Tuning a nanobody against a DUF3630 family protein

A cysteine sits beside a leucine in a loop of a DUF3630 family protein from Ferrimonas, forming a small nonpolar patch among charged side chains. This protein is our target, and the binder is a 115-residue nanobody modeled against that patch. All structures and effects on binding described here are computed, and none has been tested experimentally.

Target sequence: MEPTVNALLLKLGRPQYSADRGQLLWPCPLTQEQAAEVAPQLMARLECQLGALEQGADRLFWPARFEDTVLGLQFEALCDSLWLEASDGALDGAETLAFLAAQVGAEHV

Starting binder sequence: QLQLVESGGGLVQAGGSMRLSCAASRNIASLALGWHRQAPGKQRELVAKIYRGIPSYADSVKGRFTISRDNTKNTVYLQMNSLKVEDTAVYYCAAFDPETTEAYWGQGTQVTVSS

Predicted structure:
């Protein structure tokens, strides 16, 4: 039996926020296929809209949006990481990431 | 920029062993490193990775393959033991720099396991 998306979400680590790097990151020790299943549900819980998946060999990318702020969600299999960052030039990107980090109780790093 | 060059592939009989090497053009100490493979007609899959000293393996190779690194030679290795015909693939070295979020790929080395 394949694990449910809810069971996969429980495998994510505590989110970590870095203001210096402009990233909100979840440790994500999942396969690329599992990360692709979990990312939409995680983003829905943050009220982020998620665009079409762009899949590479090690990396997944989704364009994303929180209200009028353009973000990107990325997964990298080599370092077990799933993270949000603001698009280049996004208005209020840093403020939006800080808000989302507070909403999920992220550890500041 | 980072260049990765794989070597060590070739023909080997089932049950045999082979070690792949991947030489990097600069220091690899801070990188996430891995080996992928692509069999004919199949999607590329991650078989082994190492990040912050912690290796991880696909289920299909656990107990048979070992990833390691030598930072003084800027080289990552894949030791493959108990090889099976199903391990036949082109093997690719990959690196990810978490500071720059850049990914790098080698050109691949063919491994052919004959019965």

Residues are numbered sequentially along each chain, without an antibody numbering scheme. The starting binder surrounds target Leu78 and Cys79 with its three binding loops, using Ala32 of CDR1, Lys49 and Tyr51 of CDR2, and Phe96 of CDR3. Its framework residues His36 and Trp105 meet target Asp58. Each mutant is made from, and compared with, the best design so far, which we call the working design.

We begin with Phe96Arg+Ala103Tyr in CDR3. Binder Phe96 lies against target Arg59, Glu76, Leu78, Cys79 and Trp83, while Ala103 only grazes Arg59. Introduced into the binder, the pair leaves predicted affinity about the same, and it is not kept. Arg96 forms a salt bridge with target Glu76 but sits near the like charge of Arg59. Tyr103 meets target Asp58, Glu76 and Leu78, and binder His36 loses its hold on Asp58. These gains and losses may cancel.

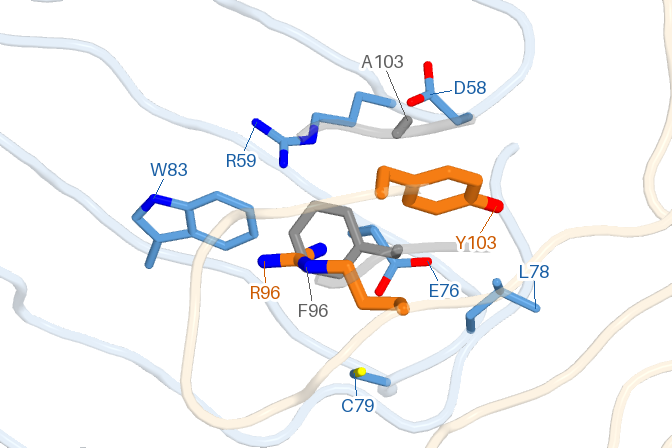
Phe96Arg+Ala103Tyr, with old side chains in gray, new ones in orange, and target Asp58, Arg59, Glu76, Leu78, Cys79 and Trp83 in blue. Each close-up shows one of several predicted models, with close polar atoms joined by dashes; the text goes by what most predictions agree on, which may be fewer bonds.

Glu99Arg reverses the charge of a CDR3 residue that forms a salt bridge with target Arg21. Given this mutation, the binder is predicted to bind worse, so Glu99 stays. The mutant cannot be placed reliably on the target, but a likely explanation is that an attraction has become a repulsion between two arginines.

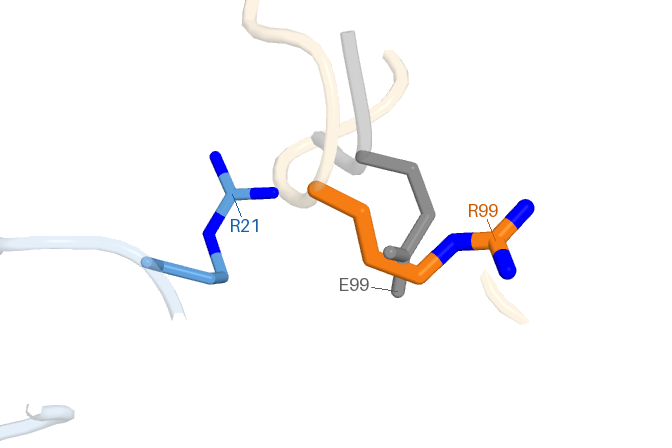
Glu99Arg beside target Arg21.

Ser56Gly+Thr101His changes a CDR2 serine with no lasting target contact and a CDR3 threonine that rests on target Trp83 and hydrogen bonds through its backbone to target Arg59. The modeled interface is plausibly as stable as before, and the working design is unchanged. His101 preserves both interactions and adds a hydrogen bond to target Gln23. Such a bond may gain little when it replaces bonds to water.

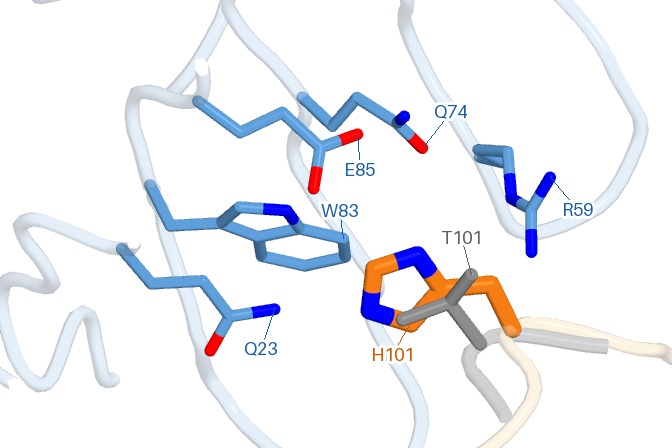
Thr101His with target Gln23, Arg59, Gln74, Trp83 and Glu85.

Thr101Ser removes a methyl group from the same threonine next to target Trp83. With it, the binder appears in the model to bind about as tightly, and Thr101 is retained. Serine keeps the backbone bond to target Arg59 but gives up the Trp83 contact, while the backbone of binder Pro98 gains a hydrogen bond to target Arg21. The lost packing is perhaps minor, or offset by the new bond.

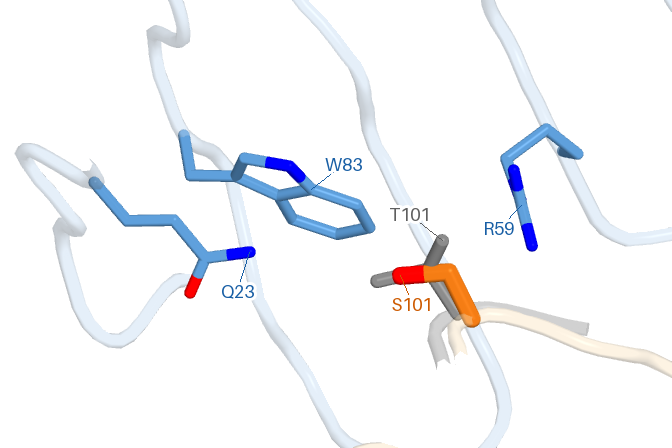
Thr101Ser with target Gln23, Arg59 and Trp83.

Thr101Ile puts a wholly nonpolar side chain at this contact with target Arg59 and Trp83. One would expect this mutant to bind more weakly than the working design, and it is set aside. Its placement is too uncertain to reveal contacts. Since threonine, serine and histidine are all accommodated, the position may prefer polarity over any particular size.

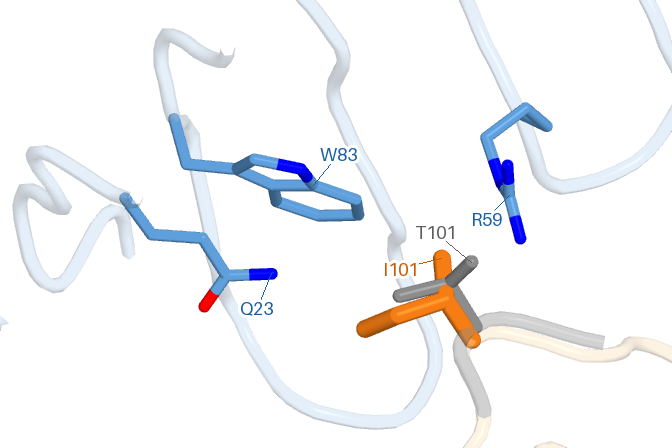
Thr101Ile with target Gln23, Arg59 and Trp83.

Ala94Ser+Ala95Pro alters the base of CDR3, where both alanines brush target Leu78 and Ala94 also brushes target Asp58. The predicted effect on binding is detrimental, so the alanines remain. No dependable bound arrangement emerges. Proline restricts the backbone and removes an amide hydrogen, which could distort the loop, but its effect cannot be separated from the serine's.

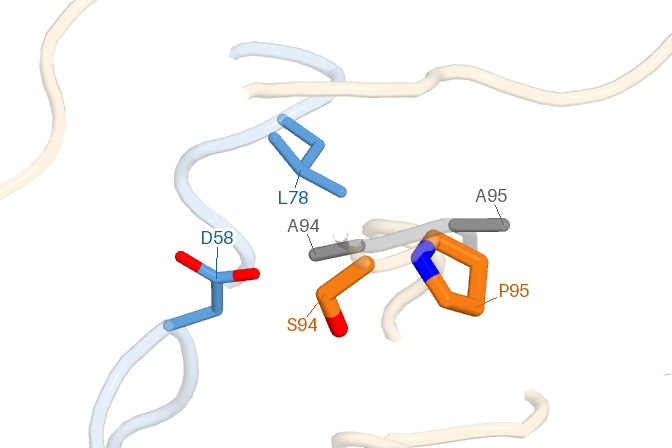
Ala94Ser+Ala95Pro laid onto the working design's pose, with target Asp58 and Leu78.

Ala32Gly removes a CDR1 methyl group that rests against target Leu78 and Cys79. The mutation improves predicted affinity, and this mutant becomes the working design. Gly32 now only skims those two residues, while binder Pro98 gains contact with target Cys79. The extra room or backbone freedom may let the binding loops settle around the patch, so a contact is not always worth preserving.

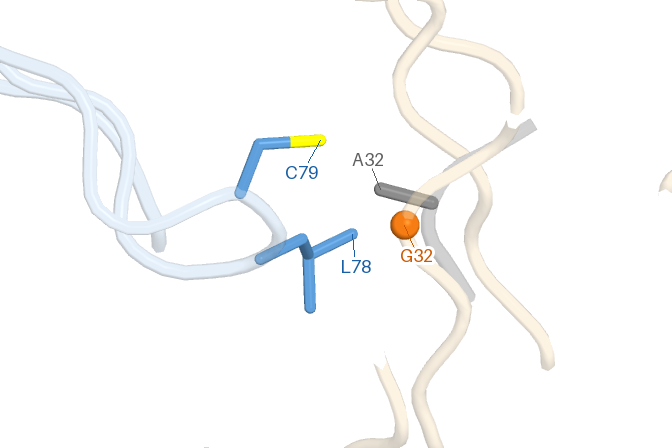
Ala32Gly with target Leu78 and Cys79.

Tyr51Phe+Ala103Val takes the hydroxyl off the CDR2 ring lying on target Cys79 and enlarges the CDR3 alanine near target Arg59. Given both mutations, the binder is predicted to bind far worse, and neither is kept. The complex is too poorly defined to show why. The missing hydroxyl, the branched valine or both could be responsible.

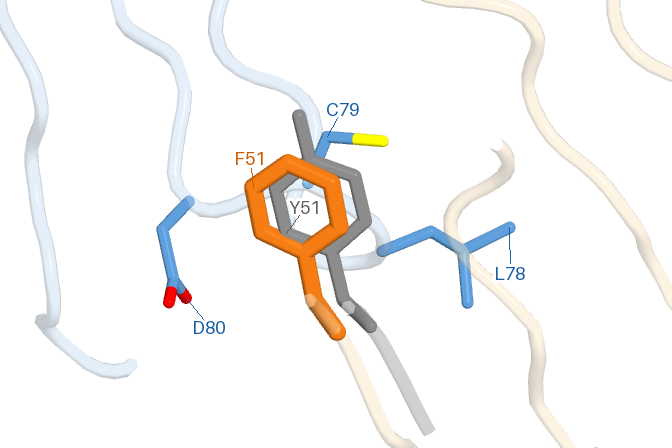
Tyr51Phe with target Leu78, Cys79 and Asp80.

Pro98Met replaces the CDR3 proline that now touches target Cys79. The modeled interface is plausibly far more stable, and Met98 joins Gly32 in the working design. Methionine keeps the Cys79 contact and extends to target Leu25 and Trp83, although binder Trp105 loses contact with target Asp58. The long, flexible side chain probably buries nonpolar surface on the target's strands that proline cannot reach.

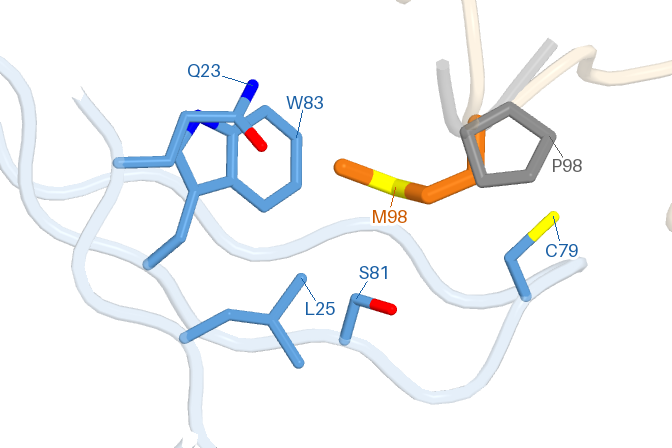
Pro98Met with target Gln23, Leu25, Cys79, Ser81 and Trp83.

Leu33Asn+Gly34Tyr changes neighboring CDR1 residues, each in slight contact with target Leu78. With this pair, the binder appears in the model to bind far less tightly, so the mutant is dropped. It has no trustworthy position on the target. Tyrosine may crowd target Leu78, or asparagine may unsettle the binder's own packing; the pair does not tell us which.

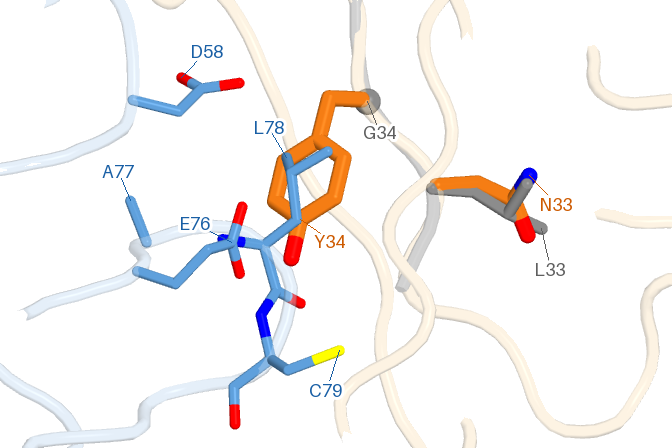
Leu33Asn+Gly34Tyr laid onto the working design's pose, with target Asp58, Glu76, Ala77, Leu78 and Cys79.

Gly32Val adds a branched side chain where the CDR1 glycine skims target Leu78 and Cys79. One would expect this mutant to bind far more weakly, and Gly32 stays. No reliable contacts can be read, but the preference for glycine over alanine already suggests a tight space, which valine would overfill.

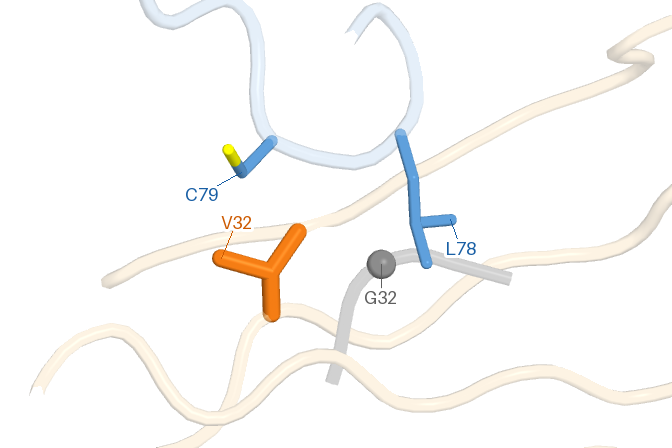
Gly32Val with target Leu78 and Cys79.

Gly34Leu enlarges the other CDR1 glycine bordering target Leu78, this time on its own. The predicted effect is detrimental, and the mutation is not adopted. The binder takes a different pose, with Leu34 against target Phe99 and Gln103, outside the original site. These contacts probably reflect displacement by a side chain that does not fit the original arrangement.

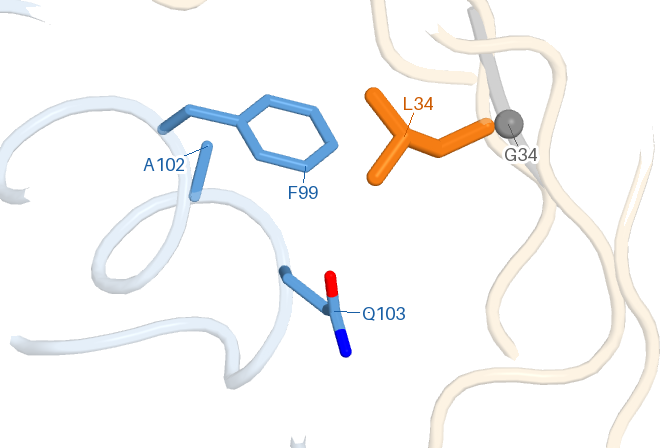
Gly34Leu with target Phe99, Ala102 and Gln103, the old binder laid onto the new pose.

Gly34Met replaces that same glycine near target Leu78 with an unbranched, more flexible side chain. Predicted affinity is severely compromised, so Gly34 remains. The pose again changes, with Met34 meeting target Phe99, Ala102 and Gln103. Taken with leucine and the tyrosine pair, this suggests that position 34 has little room for bulk of any shape.

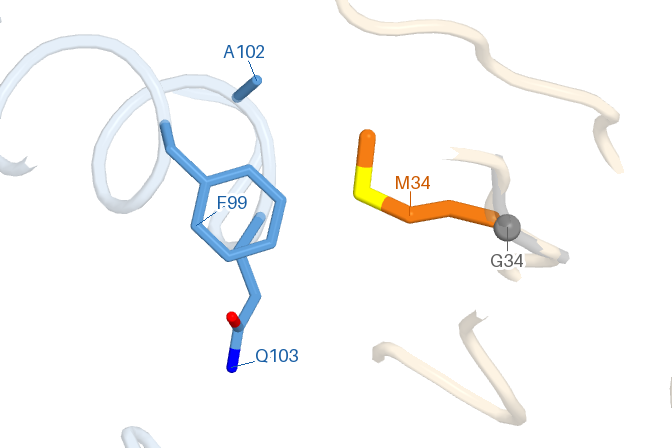
Gly34Met with target Phe99, Ala102 and Gln103, the old binder laid onto the new pose.

Phe96Lys exchanges the CDR3 ring nestled among target Arg59, Glu76, Leu78, Cys79 and Trp83 for a charged chain. Given this mutation, the binder is predicted to bind far worse, and it is discarded. No well-defined complex results. Lysine probably sacrifices ring packing while bringing positive charge toward target Arg59. The earlier arginine may have been tolerated because its flat end packs more like a ring, or because Tyr103 compensated.

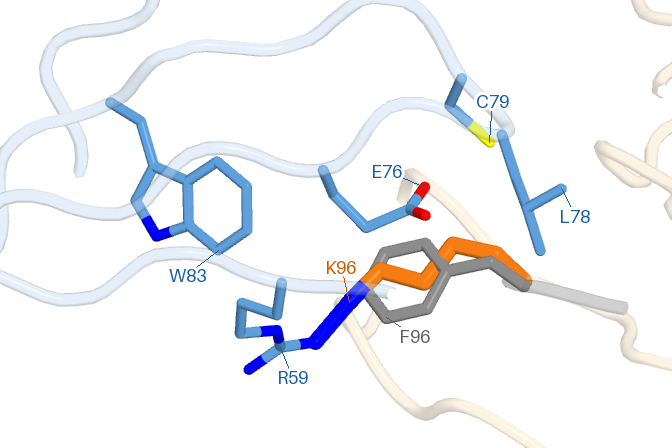
Phe96Lys with target Arg59, Glu76, Leu78, Cys79 and Trp83.

Phe96Tyr adds just a hydroxyl to the ring in that same cluster of target residues. The modeled interface is plausibly less stable, so Phe96 is retained. Tyrosine still meets target Glu76, Leu78 and Cys79 but loses Arg59 and Trp83. Accommodating the hydroxyl may shift the ring out of its best position.

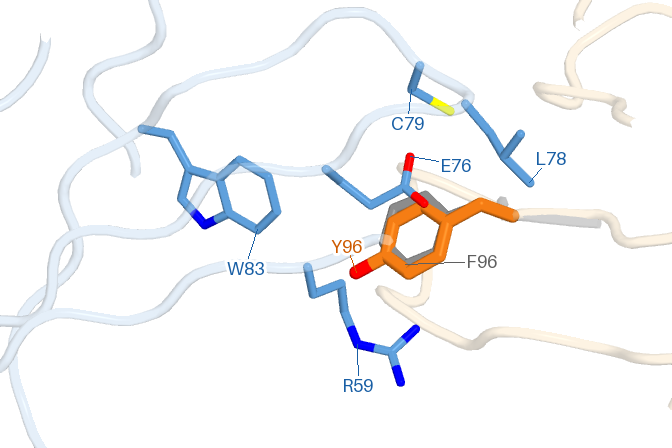
Phe96Tyr with target Arg59, Glu76, Leu78, Cys79 and Trp83.

Leu33Val+Tyr51Trp shortens a CDR1 residue at the edge of target Leu78 and enlarges the CDR2 ring on target Cys79. With both, the binder appears in the model to bind more tightly, and the pair enters the working design. Val33 remains a marginal contact, whereas Trp51 lies against target Cys79 and Asp80 and hydrogen bonds to the Cys79 backbone. In the framework, Trp105 trades target Ala57 for Asp58, and His36 no longer rests against Asp58. Tryptophan's broader ring and NH donor offer a plausible explanation, though a contribution from valine cannot be excluded.

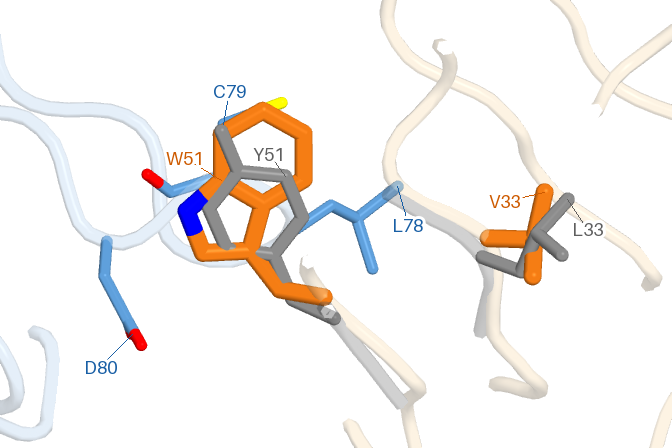
Leu33Val+Tyr51Trp with target Leu78, Cys79 and Asp80.

Gly32Ala restores the original methyl group where glycine lightly touches target Leu78 and Cys79. One would expect this mutant to bind more weakly than the working design, and glycine is kept. Ala32 presses on both residues again, and binder His36 and Leu46 gain contacts with target Leu78 and Ala77, respectively. However, Trp51 loses target Asp80 and Met98 loses target Cys79. The methyl seems to shift the fit at the expense of more useful contacts.

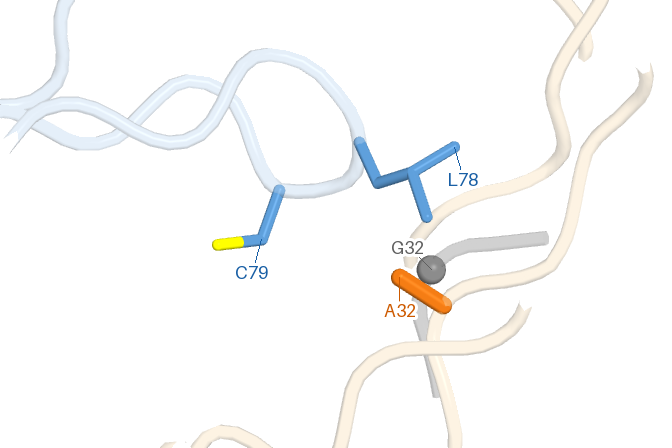
Gly32Ala with target Leu78 and Cys79.

The best design overall carries Ala32Gly+Leu33Val+Tyr51Trp+Pro98Met. It is predicted to bind far better than the starting binder, with moderate confidence in the modeled interface.

Final binder sequence: QLQLVESGGGLVQAGGSMRLSCAASRNIASLGVGWHRQAPGKQRELVAKIWRGIPSYADSVKGRFTISRDNTKNTVYLQMNSLKVEDTAVYYCAAFDMETTEAYWGQGTQVTVSS

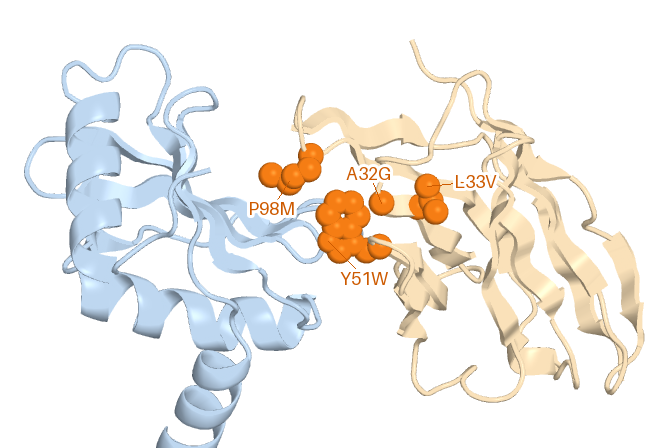
The whole final complex, with the target in pale blue, the binder in pale orange, and side chains that differ from the start as orange spheres.

The predictions favor a binder that encloses target Leu78 and Cys79 with large side chains from CDR2 and CDR3 while leaving room in CDR1. Phenylalanine suits the central binder position 96, and methionine at 98 extends the packing across target Leu25, Ser81 and Trp83. Tryptophan at 51, favored together with valine at 33, covers target Cys79 and Asp80.

Around this core, the favored design keeps salt bridges from binder Lys49, which is never varied, to target Asp80, and from binder Glu99 to target Arg21. It also keeps a polar residue at binder position 101, whose backbone bonds to target Arg59. The predictions favor glycine at binder positions 32 and 34, and they argue against added bulk at either, lysine or tyrosine at 96, arginine at 99 and isoleucine at 101.